# Binding the helical face of an Acetobacteraceae PIN domain

## The target and its site

The target was a PIN domain-containing protein from Acetobacteraceae, and the chain shown may be only one domain of it. PIN domains are a widespread family, many of whose members cut RNA. The binder was a 69-residue minibinder. No laboratory measurements were used: the structures and the binding outcomes were all computed.

Target sequence: MRIIISDTSALIDLRKAVLLEALLRLPYEVQVPDLLYEDELLSIPTIEKRALRRQGLRVIGLSGALIDRAVALGRENPALRLYDCSAWALAEVTEDCILLTGDGRLRAAAGSAIEVHGVLWAFDEIQRHRTASVAALRAALVVWSEDATVWLPEGEIRARQRRLGGRG

Starting binder sequence: MSDADENFEYLREWIEEEIKKLSPKIQEEFRQELNEVVREYKNGGNGSRVLIELLKLLRKYKREERRAR

The site ran across several target helices and nearby loops. Its greasy part included Leu35, Ile67, Val71, Leu82 and Tyr83. Acidic residues (Asp34, Glu38, Asp39, Asp68) lay around it, with the basic Arg75 toward one end and Leu42 toward another. The binder met this surface with helix 1, through Glu6, Asn7, Tyr10, Leu11 and Trp14, and with helix 3, through residues from Ser48 to Arg66.

Each mutant below was built on the working design, meaning the best version so far by prediction, and was compared with it.

## Helix 1 against Val71 and Arg75, helix 3 against Ile67

When p.Tyr10Phe and p.Ser48Pro were introduced into the binder, predicted binding to the target stayed about the same, and the working design was left unchanged. Tyr10, in helix 1, lay against the target's Val71, Gly74 and Arg75, and Phe10 kept all three contacts. At the start of helix 3, Ser48 gave up its hydrogen bond to Asp68, and Pro48 rested on Gly64 instead. The binder's Asn7 picked up a hydrogen bond to Asp68, while Arg59 and Arg63 lost contacts with Glu38. These gains and losses may roughly have cancelled.

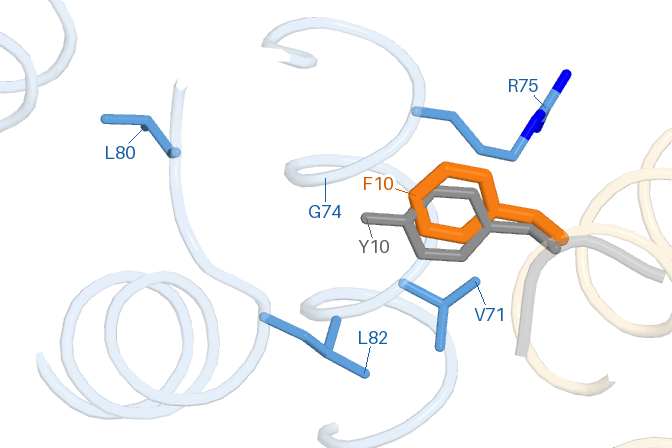
Close-up of p.Tyr10Phe near target residues Val71, Gly74, Arg75, Leu80 and Leu82, with the old side chain in gray, the new one in orange and the target's residues in blue. The close-ups each come from a single predicted structure, whose polar contacts are dashed; a bond that most other predictions lack is treated as absent in the text.

Once the p.Asp3Ser, p.Glu6Arg, p.Leu55Arg mutant was considered, binding was expected to decrease greatly relative to the working design, so none of the three was kept. Asp3 had made only slight contact with the target's Arg75, whereas Glu6 formed a salt bridge with it. Leu55, in helix 3, sat against Leu35 and Ile67. The model could not place this mutant reliably, so its new contacts cannot be read. A likely reason is charge: Arg6 would face another arginine, and Arg55 would bring a charge to a greasy patch.

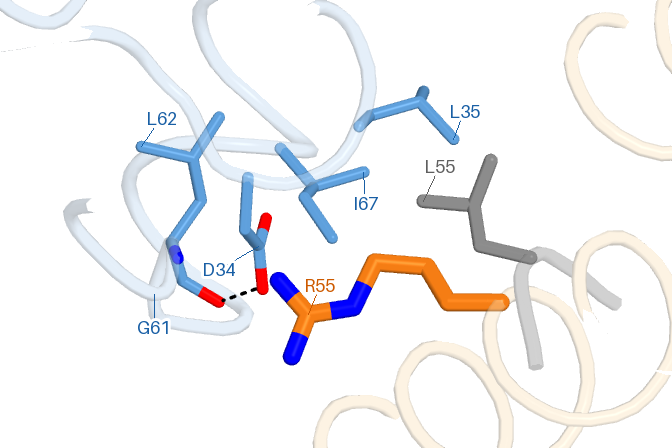
Close-up of p.Leu55Arg near target residues Asp34, Leu35, Gly61, Leu62 and Ile67.

For the p.Leu11Tyr, p.Leu51Met mutant, predicted affinity relative to the working design fell sharply, and both mutations were dropped. Leu11 had covered the target's Val71 from helix 1, and Leu51 had touched Ile67 and Asp68 from helix 3. No dependable placement came out for the mutant. The larger, more polar tyrosine may have fitted poorly beside Val71, but the two changes cannot be separated.

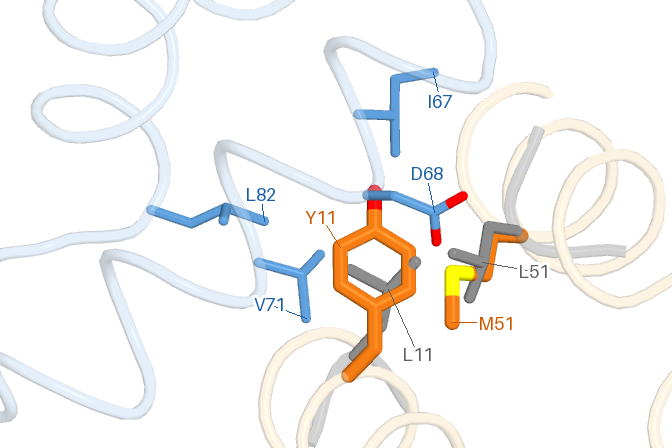
Close-up of p.Leu11Tyr and p.Leu51Met, laid onto the earlier design's pose, near target residues Ile67, Asp68, Val71 and Leu82.

It seemed from the predictions that the p.Asn7Phe, p.Leu55Tyr, p.Lys62Gly mutant bound the target far less strongly than the working design, which therefore stayed as it was. Asn7 had packed on Val71 and hydrogen-bonded to Arg75. Leu55 had covered Leu35 and Ile67, and Lys62 had reached Leu42, Tyr83 and the backbone of Asp39. The complex was not modelled with confidence. One certain cost is that glycine has no side chain to replace what Lys62 did, and phenylalanine cannot hydrogen-bond through its side chain as asparagine does.

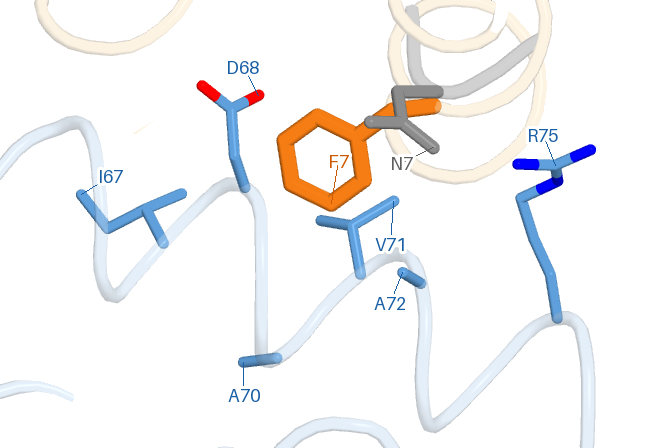
Close-up of p.Asn7Phe, laid onto the earlier design's pose, near target residues Ile67, Asp68, Ala70, Val71, Ala72 and Arg75.

Entry p.Tyr10Asn, p.Glu18Asp, p.Lys62Phe had a predicted effect that was strongly unfavorable for binding, and it was not adopted. Tyr10 had laid its ring across Val71, Gly74 and Arg75, Glu18 had only grazed Tyr83, and Lys62 had bonded to Tyr83 and the Asp39 backbone. The mutant's position on the target was uncertain. Asn10 is small and polar, and Phe62 has no charge to offer near Asp39, so either change could have contributed.

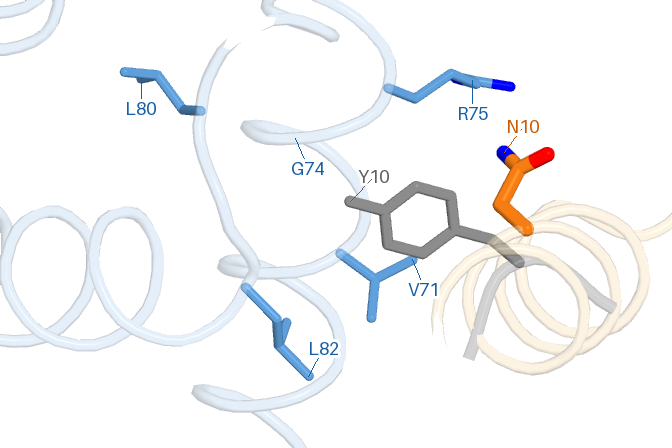
Close-up of p.Tyr10Asn near target residues Val71, Gly74, Arg75, Leu80 and Leu82.

## The start of helix 3 around Asp68

The p.Glu6Lys, p.Ser48Lys form of the binder was predicted to grip the target more tightly, and both mutations entered the working design. Lys6 still lay against the target's Arg75 but lost the salt bridge that Glu6 had made. Lys48 covered Gly64, Ala65 and Asp68, a wider contact than Ser48's single hydrogen bond to Asp68. Asn7 also gained a hydrogen bond to Asp68, while Arg63 lost its salt bridge with Glu38. The longer, positively charged Lys48 probably suited the acidic Asp68, though the pair was not tested apart.

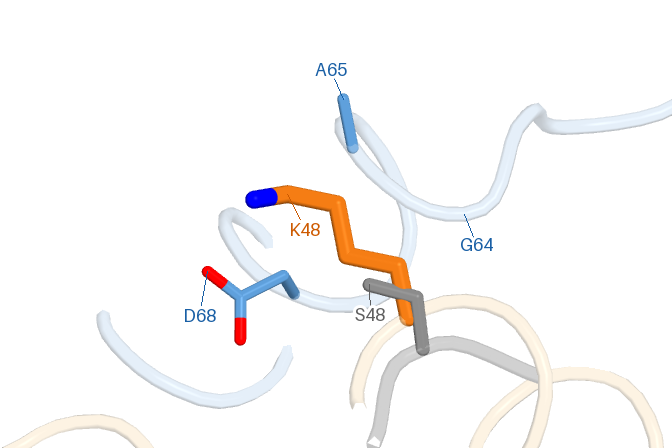
Close-up of p.Ser48Lys near target residues Gly64, Ala65 and Asp68.

When p.Leu51Gln and p.Ile52Leu were introduced into the binder, predicted binding to the target improved, and both were carried forward. Leu51 had rested on the target's Asp68, and Gln51 hydrogen-bonded to it instead. Ile52 had packed on Gly64, while Leu52 made only light contact with Leu62, Gly64 and Ile67. Arg63 regained its salt bridge with Glu38. A polar side chain beside a charged aspartate is a plausible source of the gain, but the neighboring change came with it.

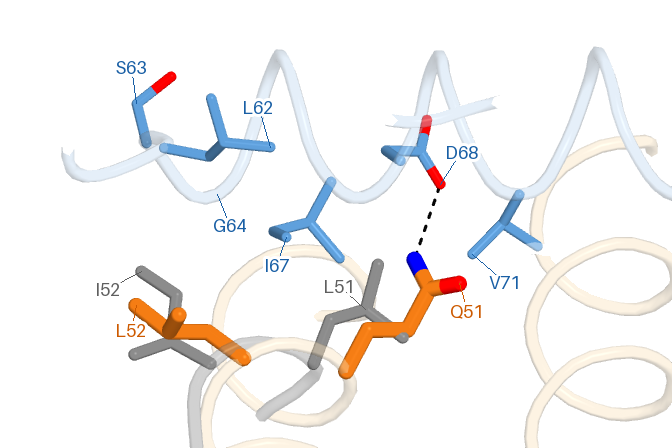
Close-up of p.Leu51Gln and p.Ile52Leu near target residues Leu62, Ser63, Gly64, Ile67, Asp68 and Val71.

Once the p.Lys48Arg, p.Leu55Tyr, p.Arg66Lys mutant was considered, binding was expected to decrease relative to the working design, and the three mutations were set aside. Arg48 kept Lys48's contacts and added a salt bridge with Asp68. Tyr55 kept Leu35 and Ile67 and added hydrogen bonds to Asp34 and the Leu35 backbone. Lys66, however, lost Arg66's packing on Leu42 and sat near the target's Lys49, a like charge. That may have hurt, but with so many contacts gained, the contacts do not fully explain the result.

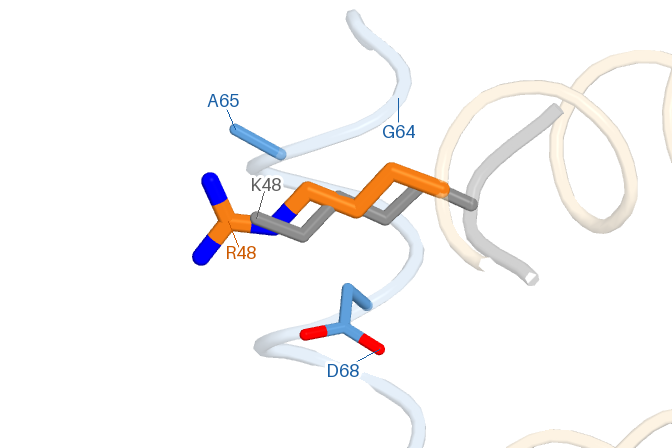
Close-up of p.Lys48Arg near target residues Gly64, Ala65 and Asp68.

## The two ends: Arg75 and Leu42

For the p.Asp3Glu, p.Asn46Asp, p.Arg66Tyr mutant, predicted affinity relative to the working design rose, and all three mutations were kept. Near the start of helix 1, Asp3 had barely reached the target's Arg75, while Glu3 formed a salt bridge with it. Toward the end of helix 3, Arg66 had packed on Leu42, and Tyr66 covered both Leu42 and Ser43. Residue 46, in a loop, had no steady contact with the target before or after. The longer acid and the aromatic ring both suit their new neighbors, but their shares are unknown.

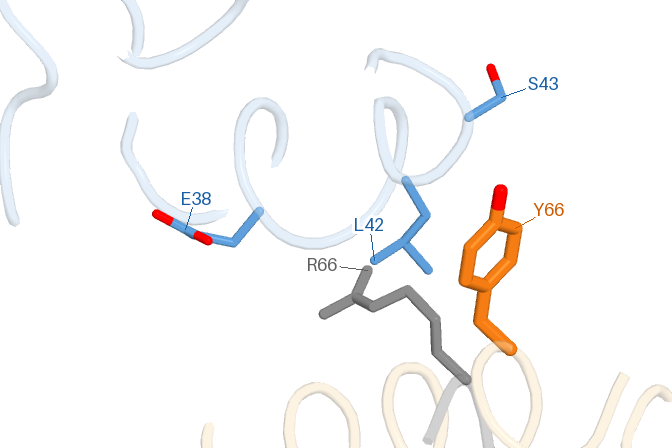
Close-up of p.Arg66Tyr near target residues Glu38, Leu42 and Ser43.

It seemed from the predictions that the p.Lys6Trp, p.Tyr10Gln, p.Glu18Phe mutant bound the target far less strongly than the working design, which did not change. Lys6 had packed on Arg75 despite the like charges. Tyr10 had covered Val71, Gly74 and Arg75 and hydrogen-bonded to the Gly74 backbone, and Glu18 had scarcely met Tyr83. The mutant could not be positioned with confidence. Losing the aromatic ring at position 10 is one possible cause among three.

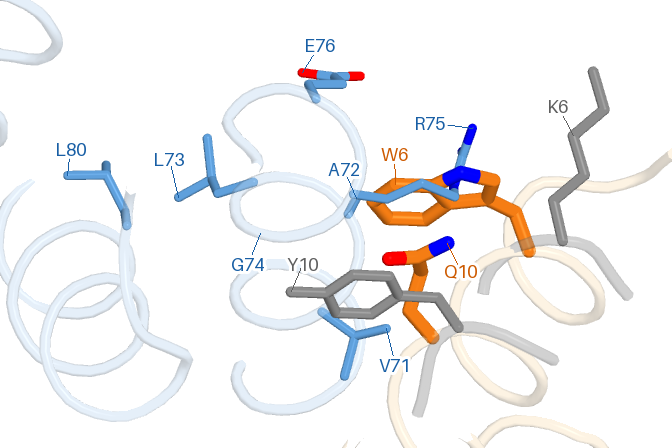
Close-up of p.Tyr10Gln and p.Lys6Trp, laid onto the earlier design's pose, near target residues Val71, Ala72, Leu73, Gly74, Arg75, Glu76 and Leu80.

## The middle of the interface

Entry p.Gly47Phe, p.Leu55Ala had a predicted effect that was strongly unfavorable for binding, and neither mutation was taken up. Gly47, at the start of helix 3, had no steady contact with the target, whereas Leu55 filled the space beside Leu35 and Ile67. The modelled placement was unreliable. Alanine is much smaller than leucine and would probably leave that greasy surface less covered, though the bulky Phe47 may also have done harm.

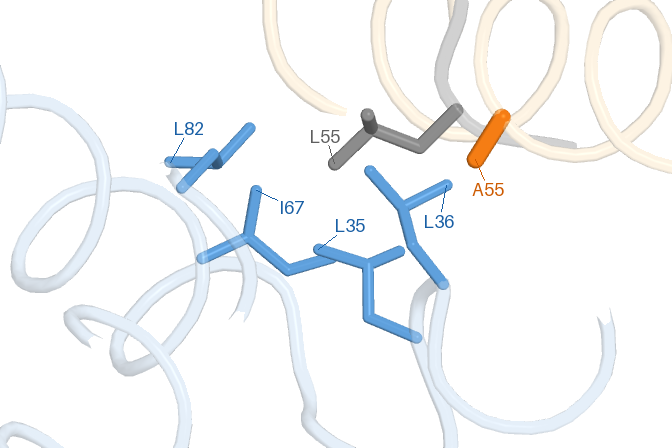
Close-up of p.Leu55Ala near target residues Leu35, Leu36, Ile67 and Leu82.

The p.Tyr10Gln, p.Leu52Tyr form of the binder was predicted to grip the target far less tightly, and the working design stood. Gln10 still touched the target's Val71 and Arg75 but lost Gly74, including the hydrogen bond to its backbone. Tyr52 had no steady contact, where Leu52 had lightly touched Leu62, Gly64 and Ile67. The binder also shifted on the target, and Asn7 lost Asp68 and Ala72. Tyr52 may have been too large for its place, but Gln10 could equally have contributed.

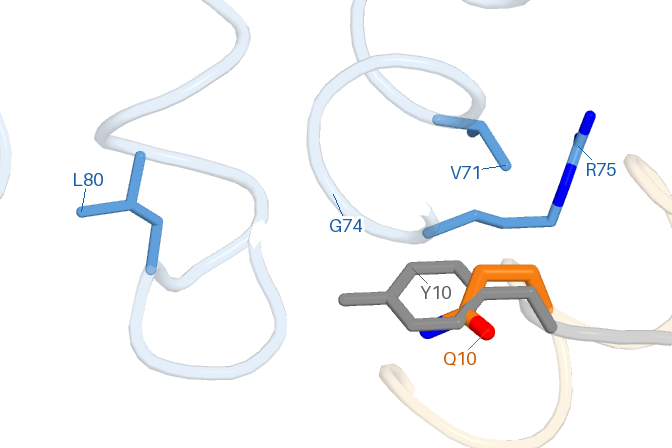
Close-up of p.Tyr10Gln near target residues Val71, Gly74, Arg75 and Leu80.

When p.Asn7Lys and p.Lys48Met were introduced into the binder, predicted binding to the target weakened greatly, and both were discarded. Asn7 had hydrogen-bonded to Asp68 and Arg75 while packing on Val71 and Ala72. Lys48 had covered Gly64, Ala65 and Asp68. The new arrangement was too uncertain to read. Lys7 would bring a positive charge near Arg75, and Met48 would remove one beside Asp68; both are reasonable suspects.

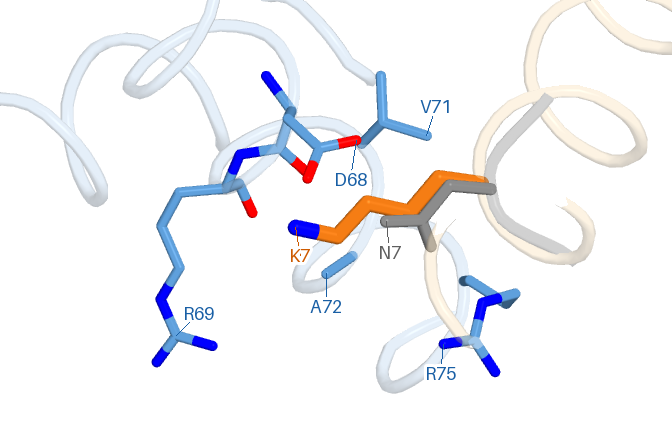
Close-up of p.Asn7Lys, laid onto the earlier design's pose, near target residues Asp68, Arg69, Val71, Ala72 and Arg75.

## From the far side of helix 1 to the acidic rim

Once the p.Ile19Met, p.Leu22Met mutant was considered, binding was expected to stay level with the working design, and the original residues were retained. Ile19, late in helix 1, and Leu22, in the loop after it, had no steady contact with the target, and neither did the methionines. Swapping one greasy side chain for another away from the interface would be expected to matter little.

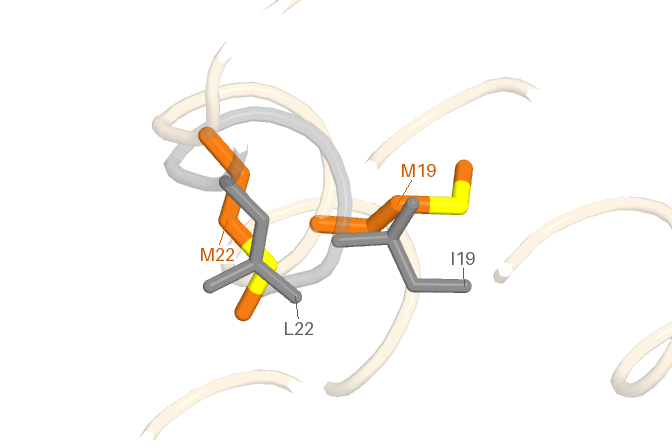
Close-up of p.Ile19Met and p.Leu22Met, with no target residue close enough to be drawn.

For the p.Tyr10Phe, p.Leu52Asp, p.Lys62Ile mutant, predicted affinity relative to the working design fell sharply, and nothing was carried over. Phe10 kept Tyr10's packing but lost the hydrogen bond to the Gly74 backbone. Asp52 lost Leu52's light contacts. Ile62 still touched Asp39 and gained Leu42, but gave up Lys62's hydrogen bond to Tyr83. The binder shifted, and Asn7 lost Asp68 and Ala72. A charged Asp52 near a greasy surface is a likely problem, though not an isolated one.

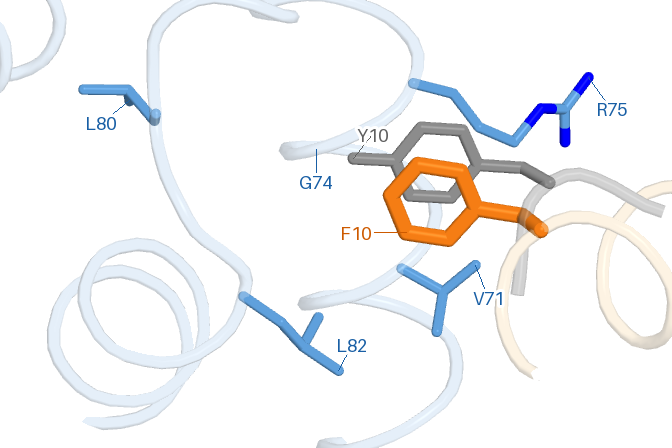
Close-up of p.Tyr10Phe near target residues Val71, Gly74, Arg75, Leu80 and Leu82.

It seemed from the predictions that the p.Tyr10Phe, p.Arg59Lys mutant bound the target less strongly than the working design, so Tyr10 and Arg59 remained. Phe10 again kept the packing and lost the hydrogen bond to Gly74. Arg59, in helix 3, had made salt bridges with Asp34 and Asp39, and Lys59 kept only the packing on Glu38. Fewer polar and charged contacts probably account for the drop, without showing which mutation mattered more.

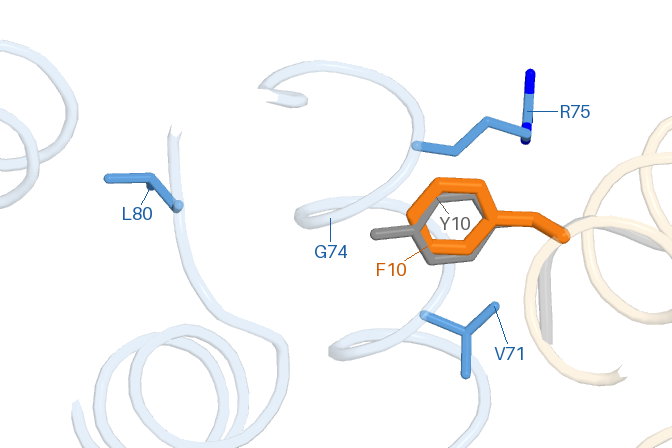
Close-up of p.Tyr10Phe near target residues Val71, Gly74, Arg75 and Leu80.

Entry p.Gln51Ile, p.Arg63Lys had a predicted effect that was strongly unfavorable for binding, and it was rejected. Gln51 had hydrogen-bonded to Asp68, while Ile51 packed on Ile67 instead. Arg63 had formed a salt bridge with Glu38, which Lys63 hardly touched. Contacts made by Asn7, Leu11 and Lys48 thinned as well. Two polar links to acidic target residues were lost together, which may be the main cost.

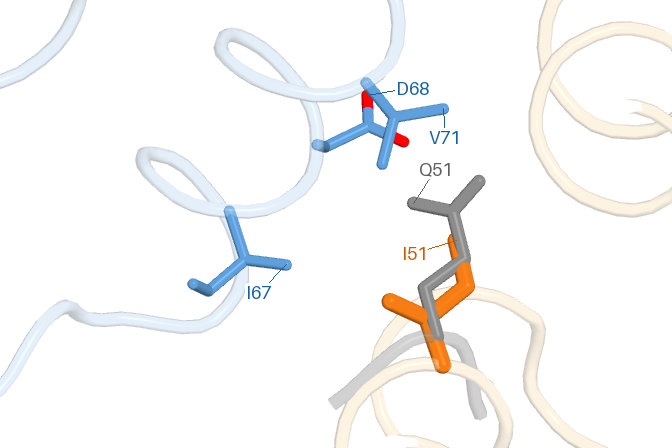
Close-up of p.Gln51Ile near target residues Ile67, Asp68 and Val71.

## Asn7 beside Leu52

The p.Asn7Leu, p.Leu52Ile form of the binder was predicted to grip the target far less tightly, and neither mutation was accepted. Asn7 had joined Asp68 and Arg75 by hydrogen bonds and packed on Val71 and Ala72, while Leu52 had made light contacts. The mutant had no trustworthy placement. Leu7 cannot hydrogen-bond through its side chain, which probably mattered, since isoleucine had already served at position 52 in the starting binder.

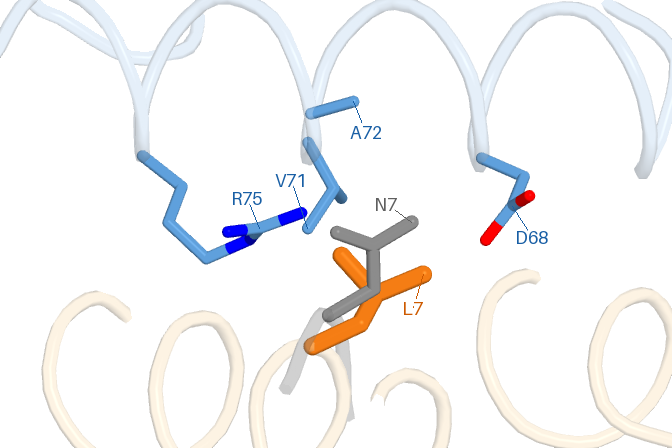
Close-up of p.Asn7Leu, laid onto the earlier design's pose, near target residues Asp68, Val71, Ala72 and Arg75.

## The best design

The best design by prediction was the one carrying p.Asp3Glu, p.Glu6Lys, p.Asn46Asp, p.Ser48Lys, p.Leu51Gln, p.Ile52Leu and p.Arg66Tyr. It was predicted to bind far better than the starting binder, and its interface was modelled with confidence.

Final binder sequence: MSEADKNFEYLREWIEEEIKKLSPKIQEEFRQELNEVVREYKNGGDGKRVQLELLKLLRKYKREEYRAR

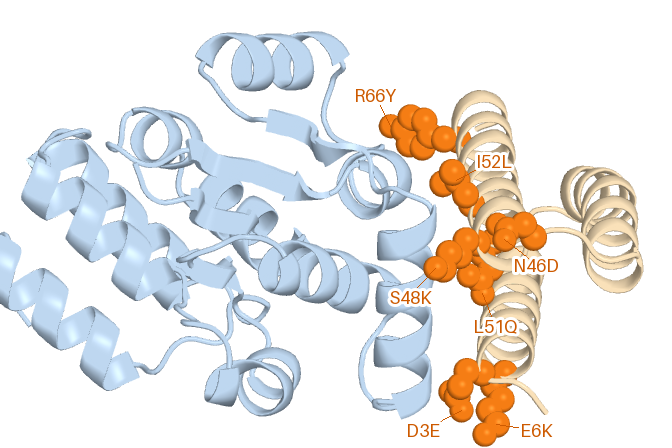
The whole final complex, with the target in pale blue, the binder in pale orange and the side chains that differ from the start as orange spheres.

## What this target wants from a binder

The predictions favored a greasy core with polar and charged contacts around it. At position 55, leucine against Leu35 and Ile67 was never bettered: arginine, tyrosine and alanine all appeared in weaker mutants, always in company. Leu11 on Val71 and Trp14 on Leu82 and Tyr83 also belonged to the final interface, though Trp14 was never varied.

Position 10 favored an aromatic residue. Asparagine and glutamine appeared only in much weaker mutants. Phenylalanine kept the packing, but its mutants ranged from level to far weaker, so the value of tyrosine's hydroxyl remains uncertain. Position 7 favored asparagine, which could bond to both Asp68 and Arg75; phenylalanine, lysine and leucine all coincided with large predicted losses.

Near Asp68, the predictions favored Lys48 and Gln51. Arginine at 48 made a salt bridge yet came in a weaker mutant, so its own effect is open. Along the acidic rim, Arg59, Lys62 and Arg63 were best left alone, and even lysine in place of either arginine came with a loss. At the ends, Glu3 suited Arg75 and Tyr66 suited Leu42 and Ser43.

The main things to avoid were charge against the greasy core, side chains that cannot hydrogen-bond at position 7, and lost positive charge beside the acidic residues. Because every mutant combined mutations, these are leanings rather than proven single effects.